User: The target is a peptidyl-prolyl cis-trans isomerase from Hyphomicrobiales.

Target sequence: MTEVKNGDVVRMHYTAKLADGSVIDSSEGRQPLEFKVGAGKVIAGLDRQIAGMAIGETNTVTIPADEAYGPRDDTKVQIIPRSAVPEDVEVGTRLQHTASDGRQTAVTVTRVENEQVTVDTNHPLAGQDLVVDVTVVEILRP

Starting nanobody, numbered sequentially along the chain: QVQLQESGGGLVQAGGSLRLSCAASGSDLFFYGMGWYRQAPGKQREFVAISGLLGPEYAGSVKGRFTISRDNAKNTVYLQMNSLEPEDTAVYYCNVRTLNKDYWGQGTQVTVSA

The two are predicted to dock like this:
Amino acid sequence: MTEVKNGDVVRMHYTAKLADGSVIDSSEGRQPLEFKVGAGKVIAGLDRQIAGMAIGETNTVTIPADEAYGPRDDTKVQIIPRSAVPEDVEVGTRLQHTASDGRQTAVTVTRVENEQVTVDTNHPLAGQDLVVDVTVVEILRP
Amino acid sequence: QVQLQESGGGLVQAGGSLRLSCAASGSDLFFYGMGWYRQAPGKQREFVAISGLLGPEYAGSVKGRFTISRDNAKNTVYLQMNSLEPEDTAVYYCNVRTLNKDYWGQGTQVTVSA
Repeated sequence: MTEVKNGDVVRMHYTAKLADGSVIDSSEGRQPLEFKVGAGKVIAGLDRQIAGMAIGETNTVTIPADEAYGPRDDTKVQIIPRSAVPEDVEVGTRLQHTASDGRQTAVTVTRVENEQVTVDTNHPLAGQDLVVDVTVVEILRP
Repeated sequence: QVQLQESGGGLVQAGGSLRLSCAASGSDLFFYGMGWYRQAPGKQREFVAISGLLGPEYAGSVKGRFTISRDNAKNTVYLQMNSLEPEDTAVYYCNVRTLNKDYWGQGTQVTVSA
């Protein structure tokens, strides 16, 4: 039985989910993800967990947040004046914010009060583990 | 909302190179994937490359010739297209993927002459 080894080029289908089972992305309807195992070409949590899999085998791998989009940064949660946002904002509203250096960032409104709103500029996947179902479809030995 | 501005298309001889750019702006800038599709006349839109959730992915027909890269600070994705062939002639569309929905650019023409 042919199994994945470090240095192989593999092709695999995936379904990436959050810990609660919500699907974020899937290779269904696209070509399989292809990469050289152990070469740092994909997220490290995936790269280090697939050796030993056979063609057709499905496995579930967990990619810790620090090997995905990183931890949440509490300093990216800020309180700004209510006047700095549109009047119709609600919790969950996503806004474009121009940083002091002129860069544009997306923010999520997490609290709305009379005089102020709380915004969060963390990536939505920051602090999230990814749970990825993978199926090896092909092993290409160099 | 996300607006996408592609640039870098044009006319090039076979064997040549082009670099496409797609800059994203707007209110929903949490991208987990940025990439490119293309559509030749009379054909369906086909996948080219994406800087995706787990890593870069390429269509088989462009692998080894095209390289995708991304500048997250500028919300911009690039496609370096080398060793271009007449079969690469198409309108190239920027695609960005957010947790809410996918967004598409207006497209940029790439024409590869023999």

All structures and binding outcomes here are computed predictions, not laboratory measurements.

Would the first trial, Leu29Ser/Tyr32Phe, hurt the binder's grip on the target?

Model: Yes, it is predicted to weaken binding. Originally, in the binder's CDR1 loop, Leu29 rests against target Gln96 and Ala106, while Tyr32 touches target Ile24 and Asp25 and hydrogen-bonds to the Ile24 backbone. The variant cannot be placed reliably, so the cause is unclear. The starting sequence remains the working design.

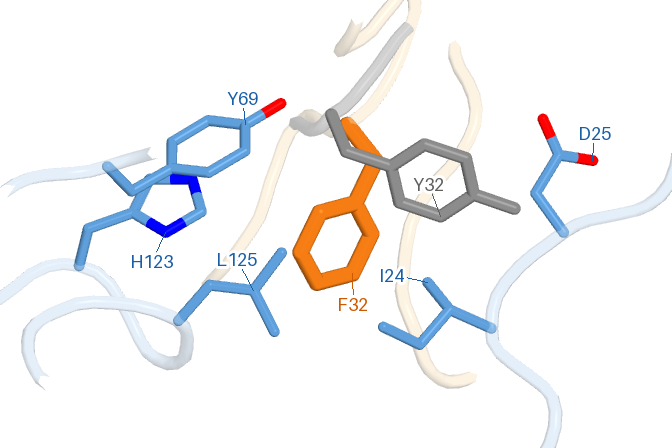
Tyr32Phe overlaid on the starting pose, with the old side chain gray, the new one orange, and target residues including Ile24 and Asp25 blue. Here and below, any dashes link polar atoms that lie close in one sampled model; the text follows the consensus of the predictions, so the two can differ.

User: Can I order Asp28Asn/Leu53Val without worrying about losing binding?

Model: Yes, predicted binding improves, and this becomes the working design. Binder Asp28 only grazes target Arg94, whereas Asn28 sits against target Thr93. In CDR2, Val53 keeps leucine's contact with target Ile24, adds Asp25, and trades packing against Tyr69 for a backbone hydrogen bond. The pose shifts too, costing binder Tyr32 its hydrogen bond, and neither mutation can be credited alone.

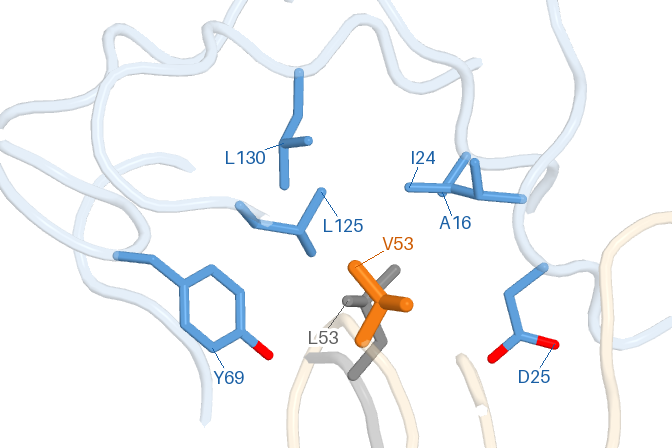
Leu53Val with target Ile24, Asp25 and Tyr69.

User: True or false: with Tyr32Leu, the binder no longer binds as well as the working design.

Model: True, it is predicted to bind less well, so Tyr32 stays. Both side chains touch target Ile24, but binder Leu99 loses its contact there. An aromatic ring may fit this nonpolar surface better than a branched chain.

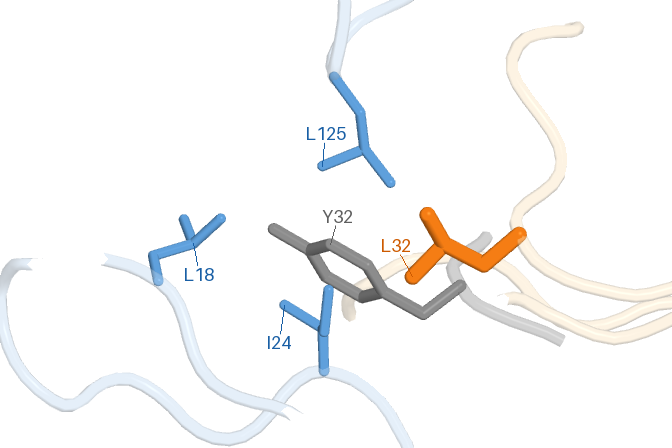
Tyr32Leu with target Leu18, Ile24 and Leu125.

User: Does Phe30Tyr/Tyr32Phe weaken binding?

Model: No, modelled binding looks unaffected, and the pair is not adopted. Binder Tyr30 keeps phenylalanine's contacts with target His123 and Pro124 and adds a hydrogen bond to His123. Binder Phe32 still meets target Ile24, suggesting that the hydroxyl at 32 is dispensable.

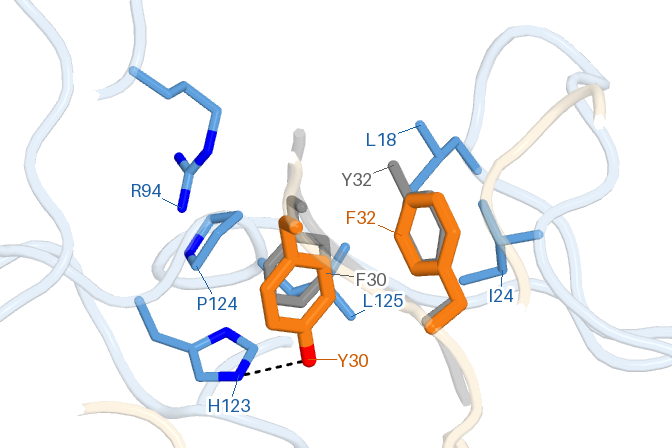
Phe30Tyr/Tyr32Phe with target Ile24, His123 and Pro124.

User: Summarise the binding consequence of Phe30Ser/Pro56Lys.

Model: Predicted binding is essentially unaltered, so the working design stands. Binder Ser30 keeps target Pro124 but loses His123, while CDR2 position 56 only skims the target either way. New contacts elsewhere, including a backbone hydrogen bond between binder Asn100 and target Val23, may offset the missing ring.

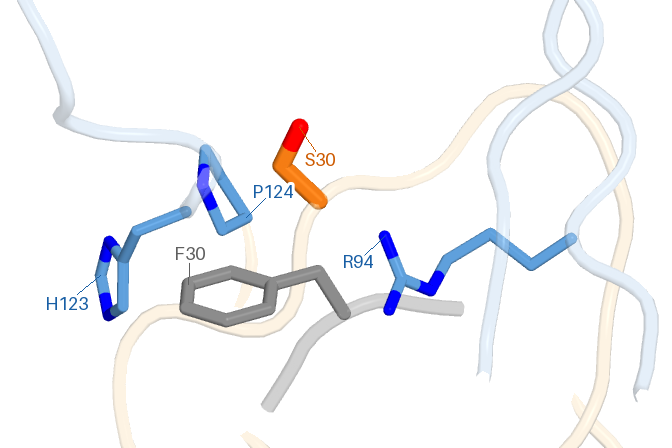
Phe30Ser with target Arg94, His123 and Pro124.

User: Would Gly33Thr hurt the binder's grip?

Model: No, it is predicted to improve it, and the mutation is kept. This CDR1 glycine makes no lasting target contact, whereas threonine reaches target Asp25. A small side chain plausibly fills unused space there.

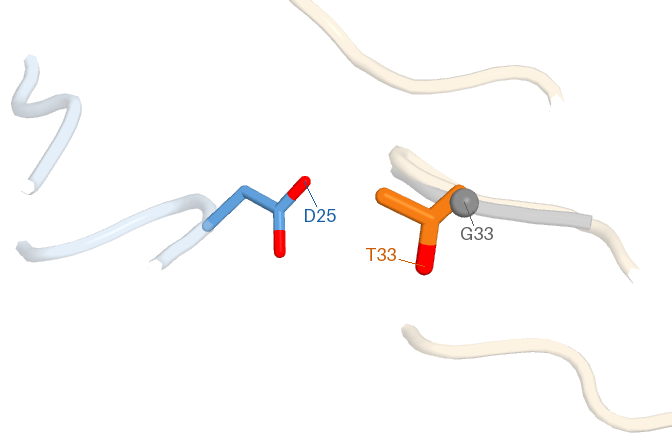
Gly33Thr with target Asp25.

User: Can I order Gly55Ala without risking binding?

Model: Yes, binding is expected to improve, so Ala55 joins the working design. In CDR2, Gly55 merely brushes target Lys41, while alanine settles against target Val42. The methyl group probably adds hydrophobic contact and may also steady the loop.

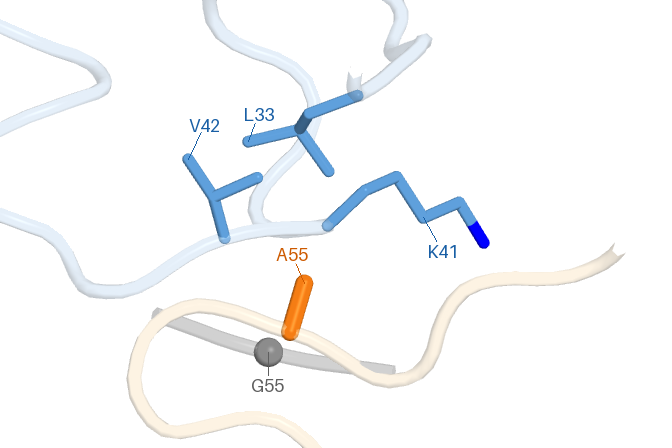
Gly55Ala with target Lys41 and Val42.

User: True or false: Leu29Thr/Tyr32Phe/Leu99Arg binds less well than the working design.

Model: False; it is predicted to bind better, and all three mutations carry forward. In CDR3, Arg99 keeps leucine's contact with target Ser22 and adds a salt bridge to target Asp20, while binder Asn100 gains hydrogen bonds to the target's Val23 backbone. Binder position 29 stays marginal, and 32 still lies against target Ile24 and Leu125. The charge pair is a plausible cause, but this trial does not isolate it.

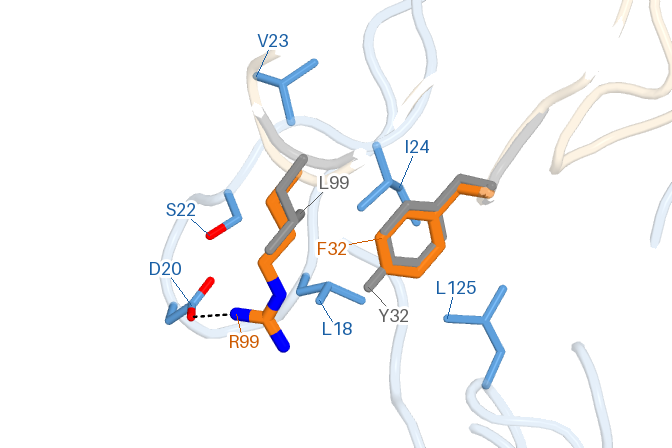
Tyr32Phe/Leu99Arg with target Asp20, Ser22, Ile24 and Leu125.

User: Does Phe30Trp/Leu54Val weaken binding?

Model: Yes, in the prediction it does, so neither is kept. Binder Trp30 retains phenylalanine's partners. Binder Leu54 nestles among target Tyr14, Leu33, Ile43 and Val132; valine keeps the backbone hydrogen bond to Ile43 and gains target Leu46, but loses Leu33 and Val132. It may fill this hydrophobic pocket less well, though tryptophan could also contribute.

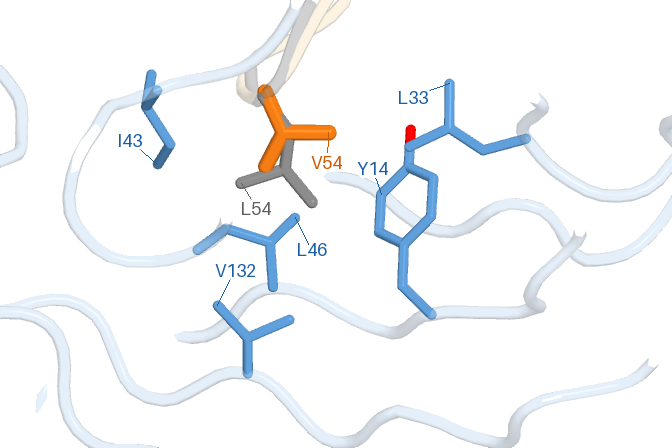
Leu54Val with target Tyr14, Leu33, Ile43, Leu46 and Val132.

User: Summarise what Ile50Thr/Glu57Leu does to binding.

Model: Predicted binding is greatly reduced, and the pair is dropped. In CDR2, Glu57 hydrogen-bonds to target Tyr14 and forms a salt bridge with target Arg30. Leucine preserves the packing but can make neither bond. Binder position 50 touches Arg30 either way, so the lost polar bonds are the likelier explanation.

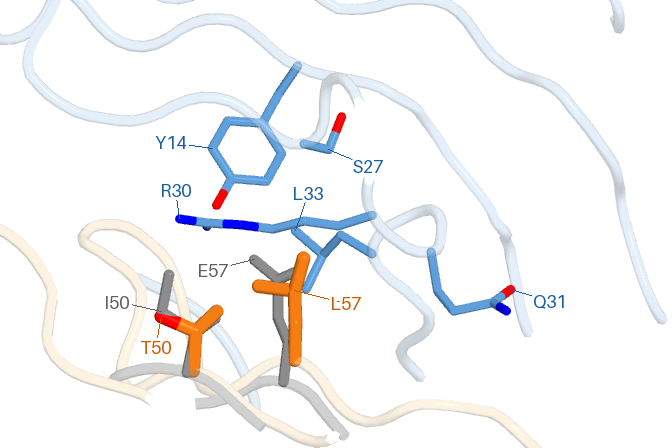
Ile50Thr/Glu57Leu with target Tyr14, Arg30 and Leu33.

User: Would Leu54Tyr/Glu57Asp/Arg99Tyr hurt the binder's grip?

Model: Yes, predicted binding falls sharply, and the working design stands. No dependable pose emerges, so the new contacts are unknown. Binder Tyr54 might crowd leucine's pocket, Asp57 might fall short of target Tyr14 and Arg30, and binder Tyr99 lacks the charge that pairs with target Asp20.

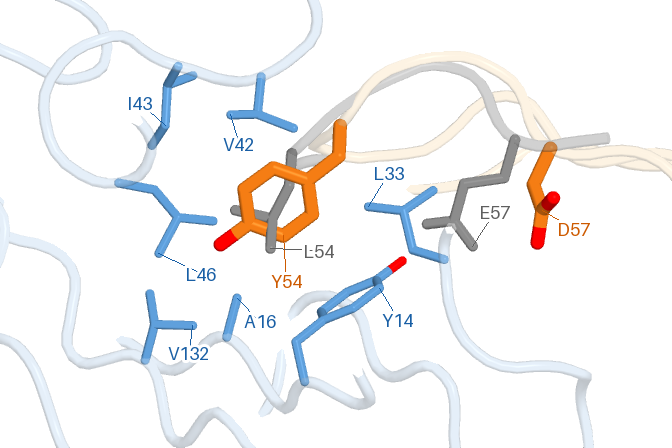
Leu54Tyr/Glu57Asp with target Tyr14, Leu33, Ile43 and Val132.

User: Can I order Phe30Tyr alone without losing binding?

Model: Yes, binding is expected to hold steady, though Phe30 stays in the working design. Both rings contact target Arg94, His123 and Pro124. Tyrosine's extra hydrogen bond to His123 may only repay the cost of taking its hydroxyl out of water.

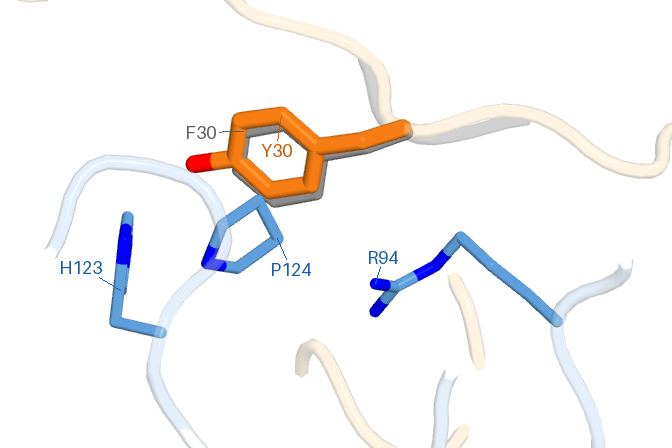
Phe30Tyr with target Arg94, His123 and Pro124.

User: True or false: Phe32Leu binds less well than the working design.

Model: True, it is predicted to bind far less well and is discarded. Leucine still reaches target Ile24 and Leu125, but binder Val53 and Arg97 lose Ile24, and binder Arg99 loses target Ser22. The ring seems to support the packing of the other loops.

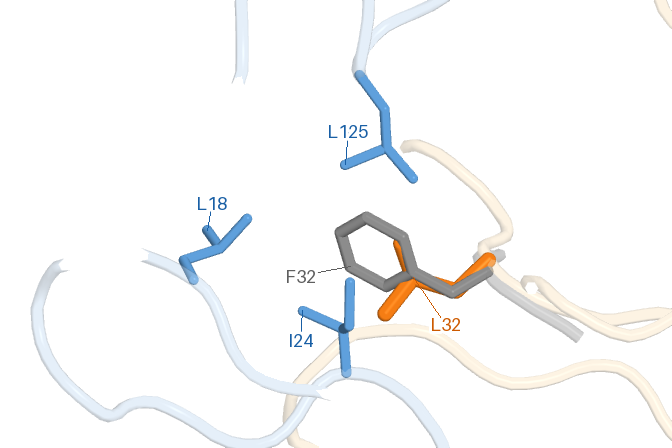
Phe32Leu with target Leu18, Ile24 and Leu125.

User: Does Phe32Lys weaken binding?

Model: Yes, modelled binding drops steeply, so Phe32 remains. Lysine keeps target Ile24 but loses Leu125, and binder Phe30 comes away from target Arg94 and His123. A flexible, charged side chain probably suits this nonpolar patch poorly.

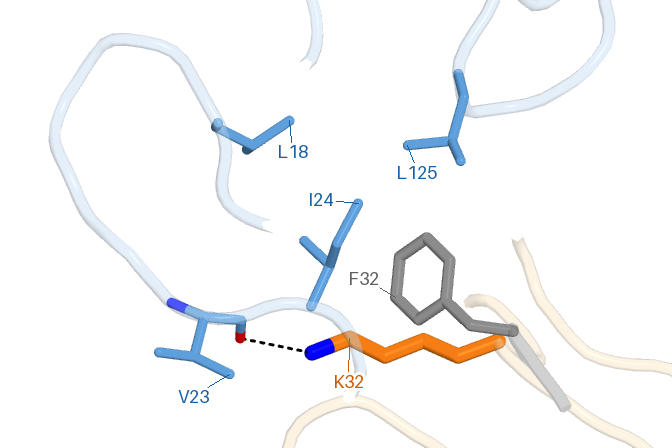
Phe32Lys with target Leu18, Ile24 and Leu125.

User: Summarise the binding consequence of Phe32Trp/Ile50Tyr/Glu57Gly.

Model: Predicted binding is much reduced, and none is retained. Binder Trp32 adds contact with target Pro124, and binder Tyr50 hydrogen-bonds to target Tyr14. However, binder Gly57 gives up glutamate's bonds to target Tyr14 and Arg30, and binder Arg99 loses its bridge to target Asp20. These losses may outweigh the gains, though no single mutation can be blamed.

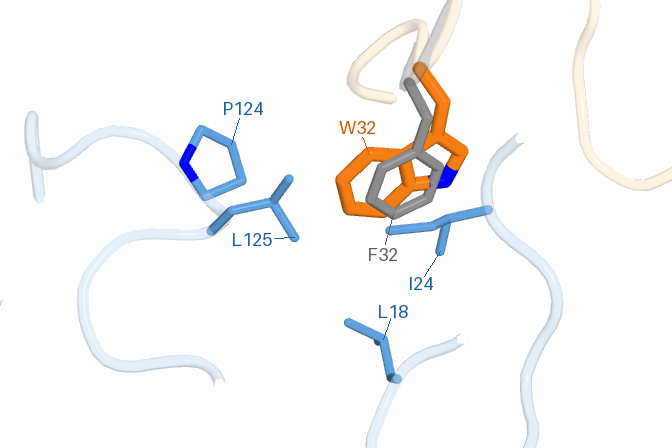
Phe32Trp with target Ile24, Pro124 and Leu125.

User: Would Thr33Trp hurt the binder's grip?

Model: Yes, it is predicted to weaken it severely, so Thr33 stays. Tryptophan also touches target Asp25, but packing is lost between binder Phe30 and target Arg94, binder Phe32 and target Leu125, and binder Glu57 and target Tyr14. Its bulk probably pushes the surrounding interface out of place.

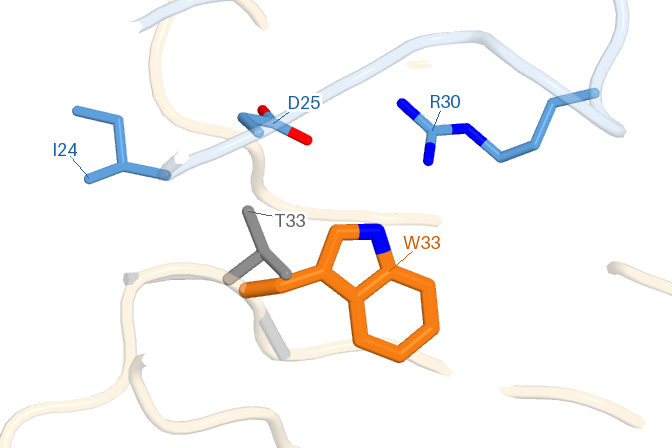
Thr33Trp with target Ile24, Asp25 and Arg30.

User: Can I order Phe32Tyr/Leu54Ala/Asn100Tyr without worrying about binding?

Model: No, predicted binding falls a long way, and the working design is unchanged. Binder Tyr32 keeps phenylalanine's contacts, but Ala54 loses leucine's pocket packing, retaining only the backbone bond to target Ile43. Binder Tyr100 loses asparagine's hold on target Ser22 and Val23. Either loss could matter.

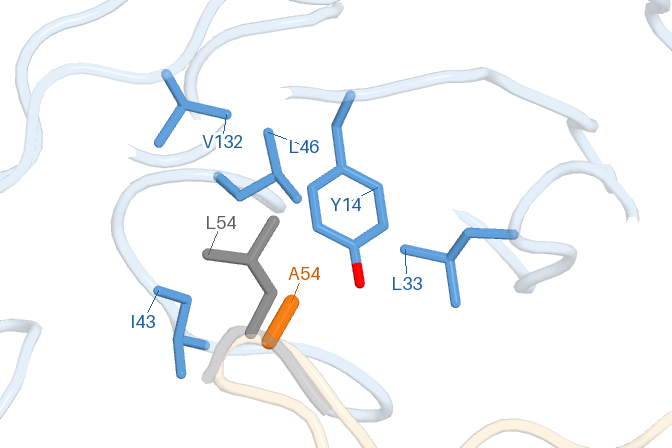
Leu54Ala with target Tyr14, Leu33, Ile43 and Val132.

User: True or false: Ala55Gly/Asn100Tyr binds less well than the working design.

Model: True, computed binding is far weaker, so both are set aside. Binder Gly55 gives up alanine's contact with target Val42, and binder Tyr100 again forfeits the hydrogen bonds to target Val23. Since Gly55Ala helps on its own, reversing it probably explains some of the drop; tyrosine's share is uncertain.

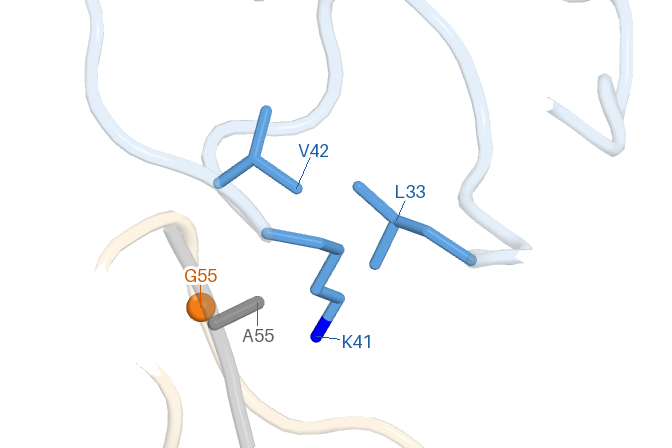
Ala55Gly with target Lys41 and Val42.

User: Which design comes out best, and what does this target want from a binder?

Model: The best carries Asp28Asn/Leu29Thr/Tyr32Phe/Gly33Thr/Leu53Val/Gly55Ala/Leu99Arg. It is predicted to bind far better than the start, with a confidently modelled interface.

Final sequence: QVQLQESGGGLVQAGGSLRLSCAASGSNTFFFTMGWYRQAPGKQREFVAISGVLAPEYAGSVKGRFTISRDNAKNTVYLQMNSLEPEDTAVYYCNVRTRNKDYWGQGTQVTVSA

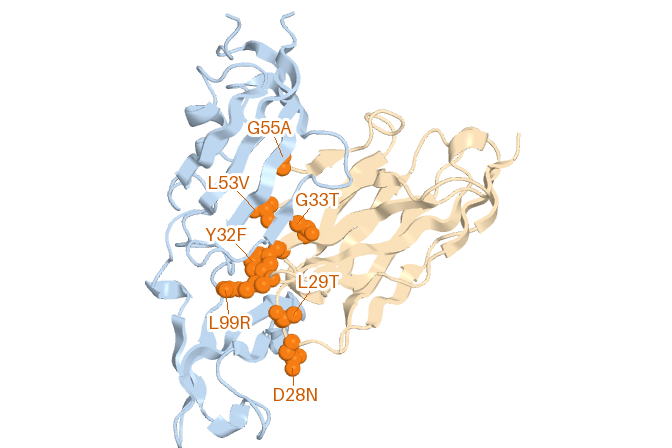
The final complex, with the target pale blue, the binder pale orange, and side chains that differ from the start as orange spheres.

The predictions most clearly favor an aromatic ring at binder position 32, phenylalanine or probably tyrosine, against target Ile24 and Leu125. They also favor small side chains in place of two binder glycines: threonine at 33 beside target Asp25, and alanine at 55 against target Val42.

Combined mutations give less direct support for binder Leu54 in the hydrophobic pocket and for matched polar partners: binder Glu57 with target Tyr14 and Arg30, binder Arg99 with target Asp20, and binder Asn100 along the target's Val23 backbone. Binder Asn28 and Val53 are favored as a pair, while position 30 appears tolerant.

In the binder, the predictions argue against leucine or lysine at 32, tryptophan at 33 and, more tentatively, resizing Leu54 or replacing Glu57 or Asn100.